# A nanobody interface on the threonine efflux protein

## The covered surface

The surface of the threonine efflux protein covered by the nanobody was formed by helices and their adjoining loops, with hydrophobic side chains lying among glutamates and arginines. All structures and binding effects described here were computed, and would need to be confirmed by experiment.

The target sequence, possibly a single domain of the protein, was: MSQGRKSITFNSPLEAGIRAVAILGAAYPQSYDLQRLVAFDYLLVHTADVGGPDNLHPPTPMHSAELLVRRKLVEQALLLMMTRDLVKREVTSDGIKYAAGENATTFLSSVSSLYLLALKDRASWLIEVLGNHSDEEFKCVMRRLFDKWVEEFQQVEQGLGGEA

The starting nanobody was: QVQLQESGGGLVQAGGSLRLSCAASGSTEKPPGMGWYRQAPGKQRELVAHSNRGGIELYADSVKGRFTISRDNAKNTVYLQMNSLKPEDTAVYYCNAISSRYGGGREDYWGQGTQVTVSS

Co-folded model of the target and the binder:
């Protein structure tokens, strides 16, 4: 690894976990499934793509390979944050959903870095604008922004990629 | 306590146009989202078009390119321009507004519905 320890600064489980906690904290007590949280993880740092504040991260094309990597990252991040009670997992009739855990408010109130304060601001805006859409409406949001993302995400969710 | 009043429905020949209007009253807050759903006899209510406060316009695949939603946030009014109407567009069209006032959960407000009938 000759490039130095080039962390995937925007793509580590810890960093994705902090973004997830910011999103779920802004939405409390609402819960979201993994597909929605993957989309929100991207949009949180690309709010200009949906008419919001300036992007925090450079634009990234969302092709099927990048979707699968981001889905895996967010899933790992949610598991990490559950170990700290920053995220809680709920089993519902519509599947597994995630919400802010008991420690989320205290954690979010303690952040002071300019980047983390910007994440909290972006999360509040994102949830206000997109957080209350029904599943049907949100599929239309995804189709507008990410051509076939919804179809490929659904295939992975149904276990088509999990064959032995 | 948002009240929604639709107008603009009616009977039209296939290929024709209609414009629906829906005004929200009874609240000083601007709803985060407003739009239109429709329900044909024997079918579930389905999304037609929706517009959020951020200016994102959402369309069902069946109406994309034919229908245009627009929103006047100052008047809390949403419009649906329906062009190139087909008999399968026949339904009761319901205005929908959403609110997030109560704990981040979604509350839906619905109009009484306006009938759109497209004859062959």
């Amino acid at each position: 690894m000759s490039q130095g320890r080039k962390s995937i600064t925007f793509n580590s489980p810890l960093e994705a976990g902090i973004r997830a906690v910011a999103i779920l904290g802004a939405a409390y007590p609402q819960s979201y499934d993994l597909q929605r949280l993957v989309a929100f993880d991207y949009l949180l740092v690309h709010t200009a793509d949906v008419g919001g504040p300036d992007n925090l991260h450079p634009p990234t094309p969302m092709h099927s390979a990048e979707l699968l990597v981001r889905r895996k990252l967010v899933e790992q991040a949610l598991l990490l944050m559950m170990t700290r009670d920053l995220v809680k997992r709920e089993v519902t009739s519509d599947g597994i959903k995630y919400a802010a855990g008991e420690n989320a408010t205290t954690f979010l109130s303690s952040v002071s870095s300019l980047y983390l304060l910007a994440l909290k601001d972006r999360a509040s805006w994102l949830i206000e604008v997109l957080g209350n859409h029904s599943d049907e409406e949100f599929k239309c949001v995804m189709r507008r922004l990410f051509d076939k993302w919804v179809e490929e995400f659904q295939q992975v969710e149904q276990g088509l990629g999990g064959e032995a | 306590q948002v009240q929604l009043q639709e107008s603009g429905g009616g009977l039209v020949q296939a290929g024709g146009s209609l414009r629906l209007s829906c005004a929200a009253s009874g609240s000083t807050e601007k709803p985060p989202g407003m739009g239109w759903y429709r329900q044909a006899p024997g079918k579930q209510r389905e999304l037609v078009a929706h517009s959020n406060r951020g200016g994102i316009e959402l369309y069902a695949d069946s109406v994309k390119g034919r229908f245009t939603i627009s929103r006047d946030n100052a008047k809390n009014t949403v419009y649906l321009q329906m062009n190139s109407l087909k008999p399968e567009d026949t339904a009761v069209y319901y205005c929908n507004a959403i609110s997030s006032r109560y704990g981040g959960g979604r509350e839906d407000y619905w109009g009484q519905g306006t009938q759109v009938t497209v004859s062959s």

Residues are numbered sequentially along each chain, not by an antibody scheme. In the starting model, the binder's second complementarity-determining region (CDR2) placed I56 against target V50 and R144, and L58 against target E137, C140 and V141. Salt bridges joined binder R53, D61 and R106 to target E128, R143 and E137, respectively. From the binder's framework, Y37 hydrogen-bonded to target E137, and the L47 backbone to target E136. Each trial applied script-chosen edits to the current lead, the best design up to that point.

## CDR2 and CDR3 along the target helices

Trial 1 changed R to Y at position 53 and G to Y at position 105, and binding was predicted to deteriorate. Binder R53 had paired with target E128, while G105 had only grazed target Q30 and N132. The variant could not be placed reliably on the target. Loss of the charge pair was a plausible cause, although added bulk in CDR3 could also have contributed.

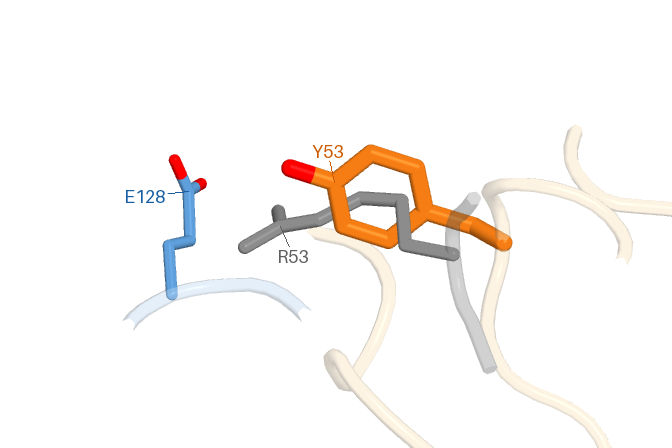
R to Y at position 53, overlaid on the earlier pose beside target E128, with the old side chain gray, the new one orange and the target residue blue. Throughout, dashed lines are the polar contacts of just the one model drawn; the description keeps to bonds found in a majority of the models.

Trial 2, G to Y at position 54 with I to K at position 56, gave far weaker computed binding than the current lead. Binder G54 had lightly touched target V50, G51 and V129, and I56 had rested on target V50 and R144. No dependable pose emerged, but lysine would have brought a positive charge close to that arginine, which may have been unfavorable.

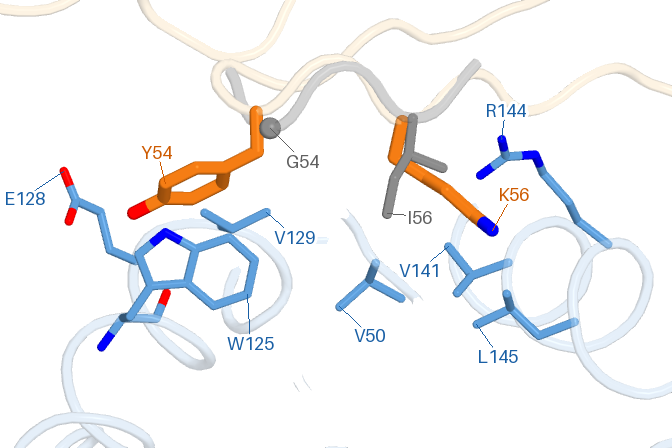
G to Y at position 54 and I to K at position 56, overlaid on the earlier pose near target V50, W125, V129 and R144.

Trial 3 combined I to D at position 56, E to D at position 57 and I to N at position 98, leaving predicted affinity about as it was. Binder position 56 exchanged its packing for a salt bridge to target R144, D57 kept a marginal contact with that arginine, and position 98 lost its slight touch on target N132. Elsewhere, binder N52 gained contacts with target V129 and H133, while D61 stopped packing against target R143. Gains and losses apparently balanced, and the starting design remained the current lead.

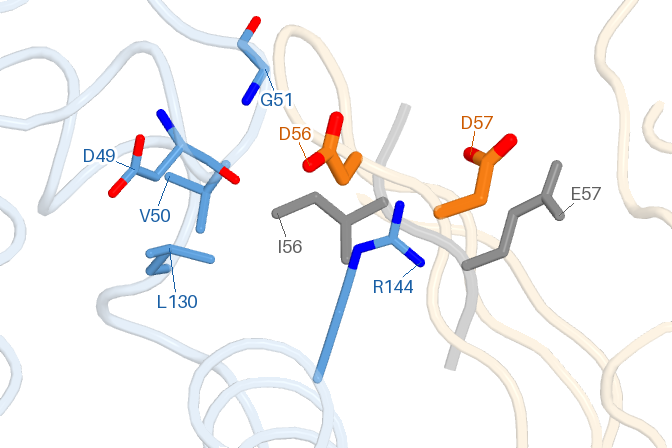
I to D at position 56 and E to D at position 57, with target V50, L130 and R144.

In trial 4, Y to F at position 59, S to A at position 100 and G to L at position 104 were expected to lower affinity greatly. The original residues had made only glancing contacts: Y59 with target C140, S100 with target N132, and G104 with target A27, Y28, Q30 and N132. These did not explain the size of the loss, and the variant's placement was uncertain.

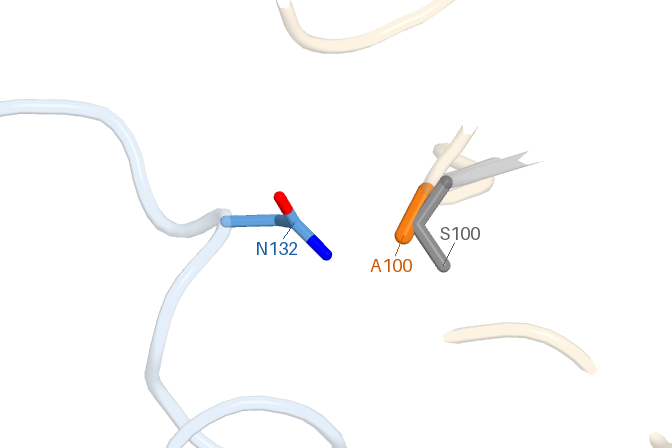
S to A at position 100, overlaid on the earlier pose beside target N132.

For the trial 5 variant, L to I at position 58 with Y to R at position 102, modelled binding improved. Binder I58 covered the same target residues as leucine had, E137, C140 and V141, and position 102 had no stable contact before or after. Binder I56 additionally reached target L130, and S100 hydrogen-bonded to target N132. The branching of isoleucine may have adjusted the fit, but neither edit was tested alone. Both entered the current lead.

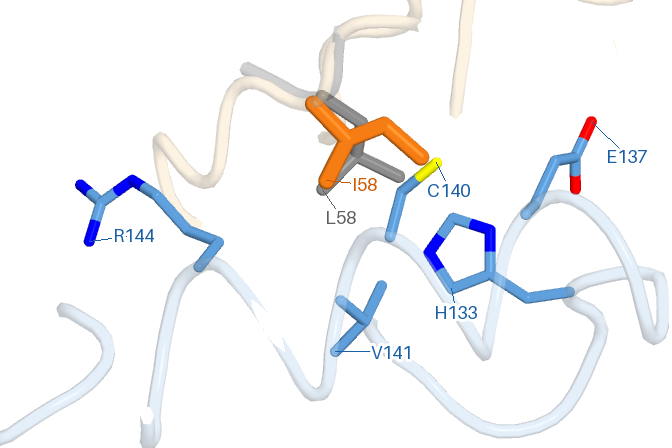
L to I at position 58, with target E137, C140 and V141.

## Polar contacts around target V129 and N132

Trial 6, N to S at position 52 with G to Y at position 104, was predicted to bind far more weakly than the current lead. Binder N52 had lain against target V129 and hydrogen-bonded to its backbone, while G104 had brushed target Y28. Without a trustworthy pose, the cause could only be inferred: serine may have been too short for that bond, or CDR3 may have needed the flexibility of glycine.

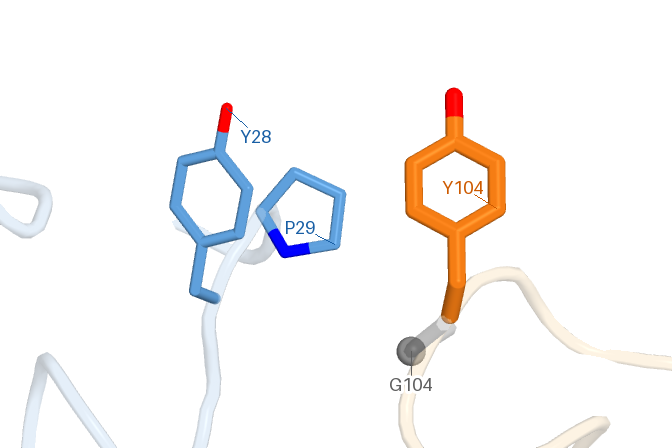
G to Y at position 104, overlaid on the earlier pose near target Y28 and P29.

Trial 7 changed N to H at position 96 and R to Y at position 106, which sharply weakened computed affinity. Binder N96 had scarcely reached target E137, whereas R106 had formed a salt bridge with it, besides resting on target N132 and hydrogen-bonding to its backbone. The variant found no convincing placement. Tyrosine lacks the charge needed for that bridge, making it the likelier cause.

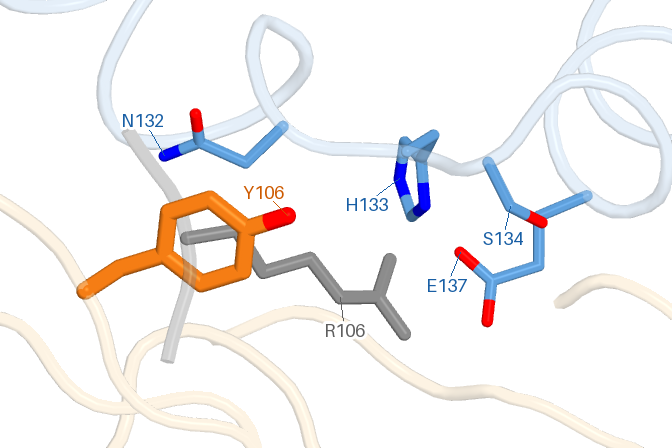
R to Y at position 106, overlaid on the earlier pose with target N132, H133, S134 and E137.

## The patch around target V50 and its margins

In trial 8, G to Y at position 54 and I to F at position 56 were expected to raise affinity. Where glycine had made only light contact, binder Y54 lay against target G51, W125 and V129 and hydrogen-bonded to W125. Binder position 56 went from contacting target V50 and L130 to spanning V50, V141, R144 and L145, and binder N52 gained a hydrogen bond to the target V50 backbone. The aromatic rings appeared to fill this largely hydrophobic patch, and both were carried forward. Since trial 2 had also contained Y54, its loss now pointed toward the lysine, although the two backgrounds differed.

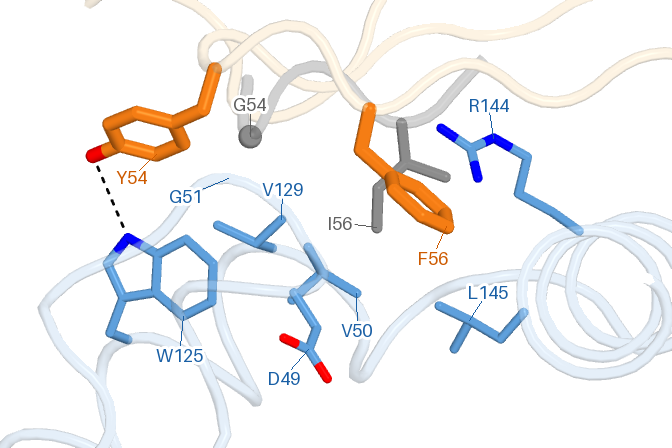
I to F at position 56 and G to Y at position 54, with target V50, G51, W125, V129, R144 and L145.

For the trial 9 variant, N to Q at position 52 with G to M at position 104, predicted binding deteriorated. Binder Q52 still met target V129 but lacked the hydrogen bond to the V50 backbone, perhaps because the longer side chain misplaced its amide. Position 104 lost a faint contact with target P29, and the neighboring binder G105 lost its backbone hydrogen bond to target N132. Either edit could have been responsible.

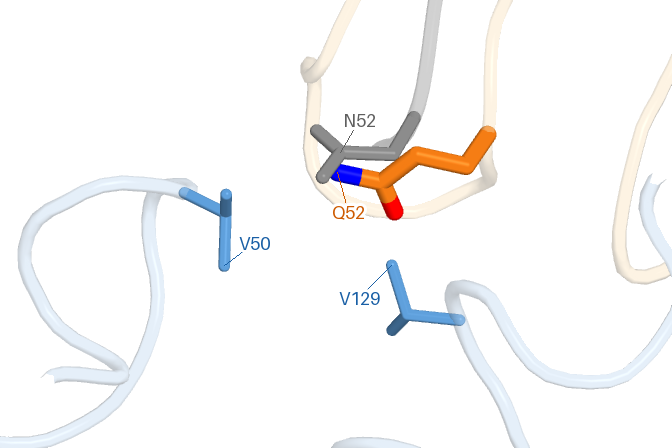
N to Q at position 52, with target V50 and V129.

Trial 10 combined P to G at position 32, E to Y at position 57 and R to Y at position 106, and modelled binding was far weaker than for the current lead. Binder P32 and E57 had only skimmed target E128 and R144, respectively, while R106 had held target N132 and E137. No reliable complex was obtained. The resemblance to trial 7 strengthened the inference that the binder's arginine mattered.

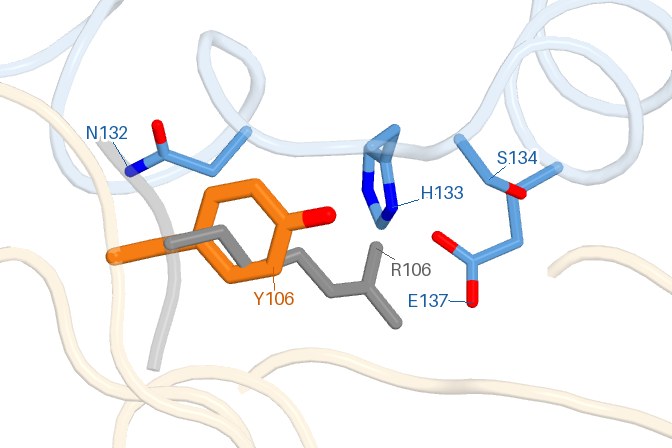
R to Y at position 106, superposed on the earlier pose near target N132 and E137.

Trial 11, Y to A at position 54 with G to Q at position 103, left computed affinity essentially unchanged. Alanine gave up the ring's contacts with target G51 and W125 and only just reached V129. Position 103 stayed at the edge of target P29, and binder G105 lost its bond to target N132. Unless Q103 compensated, the tyrosine was dispensable, suggesting that F56 had supplied more of the gain in trial 8. The current lead kept Y54 and G103.

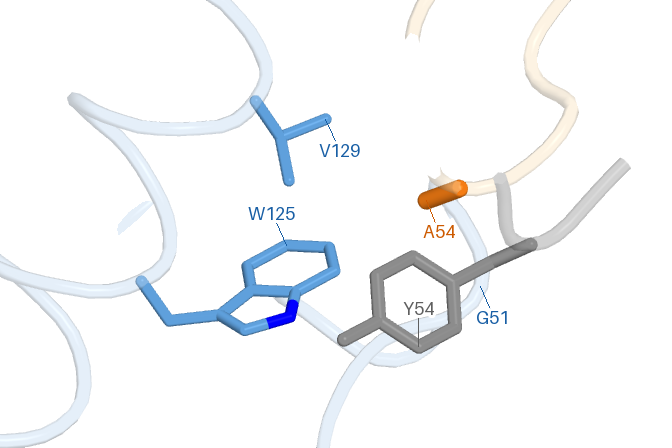
Y to A at position 54, with target G51, W125 and V129.

In trial 12, P to Y at position 32, F to G at position 56 and G to H at position 105 were expected to lower affinity severely. Glycine removed the ring that had covered target V50, V141, R144 and L145, a plausible reason why no clear pose was found. The other edits also added bulk where binder P32 had grazed target E128 and the G105 backbone had bonded to target N132.

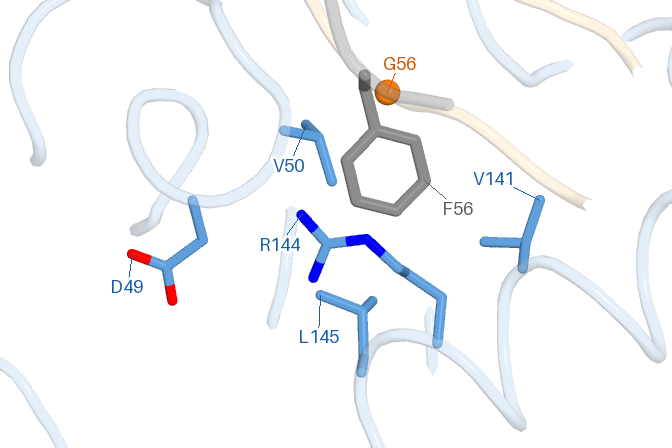
F to G at position 56, overlaid on the earlier pose with target V50, V141, R144 and L145.

For the trial 13 variant, N to W at position 52 with E to W at position 57, predicted binding deteriorated greatly. Binder W52 lay against target V129 and H133 but lost asparagine's hydrogen bond to the target V50 backbone. At position 57, a slight contact with target R144 became a backbone hydrogen bond. These changes did not readily explain so large a loss, though the bulky indoles may have strained the fit.

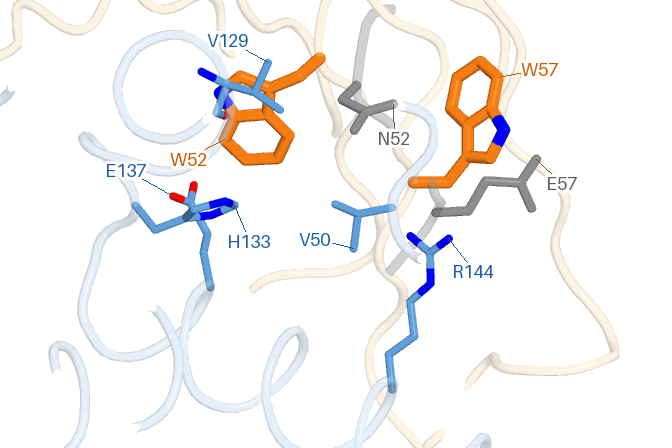
N to W at position 52 and E to W at position 57, with target V50, V129, H133 and R144.

## The acidic sites at target E128 and E137

Trial 14, S to H at position 99 with S to Y at position 100, was computed to be roughly equivalent to the current lead. Binder position 99 remained without steady contact, while Y100 settled against target E128 and N132, which serine had hardly touched. Binder K30 gained a salt bridge to target E128, and the R101 and G103 backbones bonded to target N132 and A26, respectively, but N52 lost its bond to target V50. The added contacts brought no clear predicted benefit, and the edits were not kept.

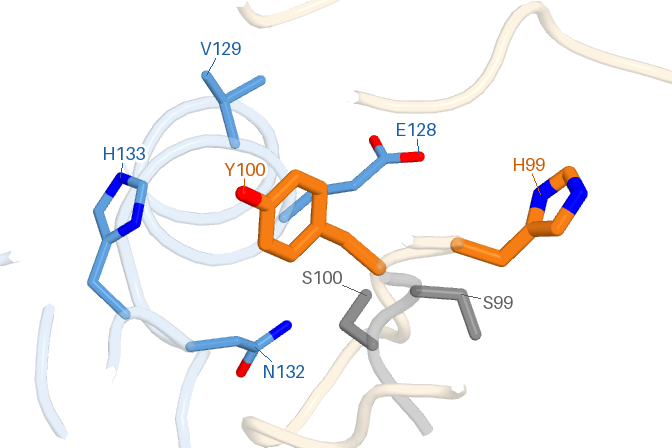
S to Y at position 100 and S to H at position 99, with target E128, V129, N132 and H133.

In trial 15, F to L at position 56 and R to E at position 106 were expected to lower affinity substantially. The variant could not be positioned with confidence. Leucine offered less surface to the patch that F56 had covered, and glutamate would have faced target E137 with a like charge in place of the salt bridge. Repulsion seemed the stronger explanation, though the edits were not separated.

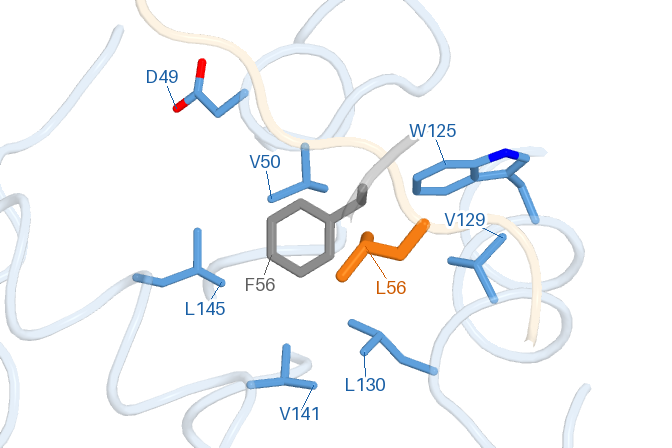
F to L at position 56, with target V50, L130, V141 and L145.

For the trial 16 variant, with P to I at position 31, P to N at position 32 and G to S at position 33, modelled binding improved. Binder N32 hydrogen-bonded to the backbone of target E128, a residue that proline had only brushed. Positions 31 and 33 made no lasting contact before or after, and binder N52 lost its contacts with target V50 and V129. The new bond, a reshaping of CDR1 without its prolines, or both may have helped. All three edits entered the current lead.

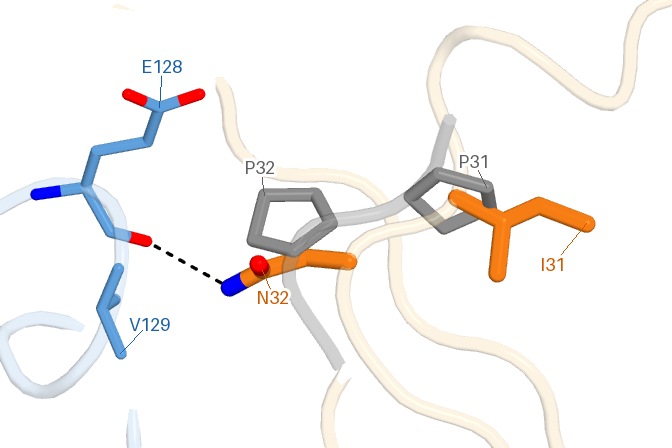
P to N at position 32 and P to I at position 31, with target E128 and V129.

Trial 17 combined Y to E at position 54, I to L at position 58 and S to D at position 100, giving far weaker predicted binding than the current lead. Binder Y54 had covered target G51, W125 and V129, I58 had met target E137, C140 and V141, and S100 had bonded to the target E128 backbone. No credible pose resulted. Leucine had made the same contacts in the starting design and alanine had been tolerated at position 54, so the new negative charges near target E128 were the more plausible cause.

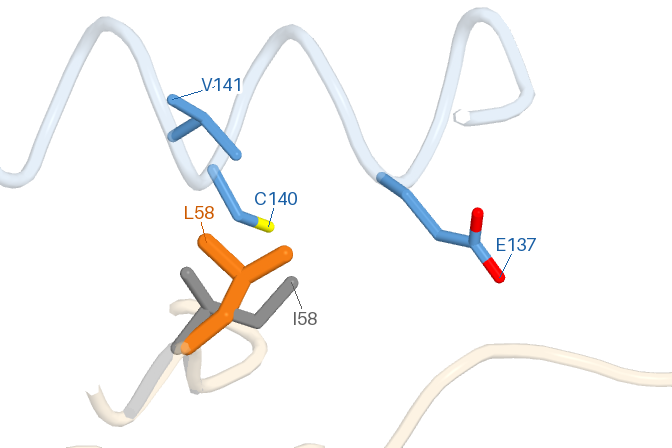
I to L at position 58, overlaid on the earlier pose with target E137, C140 and V141.

## The interface as a whole

The best design was that of trial 16, which also carried the edits of trials 5 and 8. It was predicted to bind far better than the starting nanobody, with moderate confidence in the modelled interface.

Its sequence was: QVQLQESGGGLVQAGGSLRLSCAASGSTEKINSMGWYRQAPGKQRELVAHSNRYGFEIYADSVKGRFTISRDNAKNTVYLQMNSLKPEDTAVYYCNAISSRRGGGREDYWGQGTQVTVSS

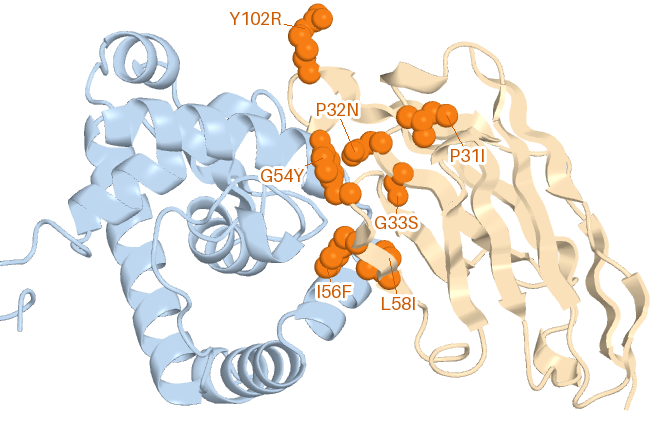
The final complex, with the target pale blue, the binder pale orange and the side chains that differ from the start shown as orange spheres.

The predictions favored a hydrophobic CDR2 surrounded by polar contacts. They preferred phenylalanine at binder position 56, against target V50, V141, R144 and L145, and isoleucine at position 58, against target E137, C140 and V141. Tyrosine at position 54 extended the packing, although alanine appeared to suffice. Around this core, the favored design paired binder R106 with target E137 and D61 with target R143, and offered small hydrogen-bonding side chains at positions 32 and 100 to the target E128 backbone, with tyrosine also tolerated at 100. The framework residues Y37, L47 and D61 kept their contacts but were never varied.

The predictions disfavored variants that replaced binder R106, R53 or N52, enlarged G104 or G105, put lysine or glycine at position 56, or put acidic residues at positions 54 and 100. Because every trial combined edits, these preferences remained inferences. Taken together, they favored filling the target's hydrophobic patch while preserving the arginines that faced its glutamates and the glycines just before binder R106.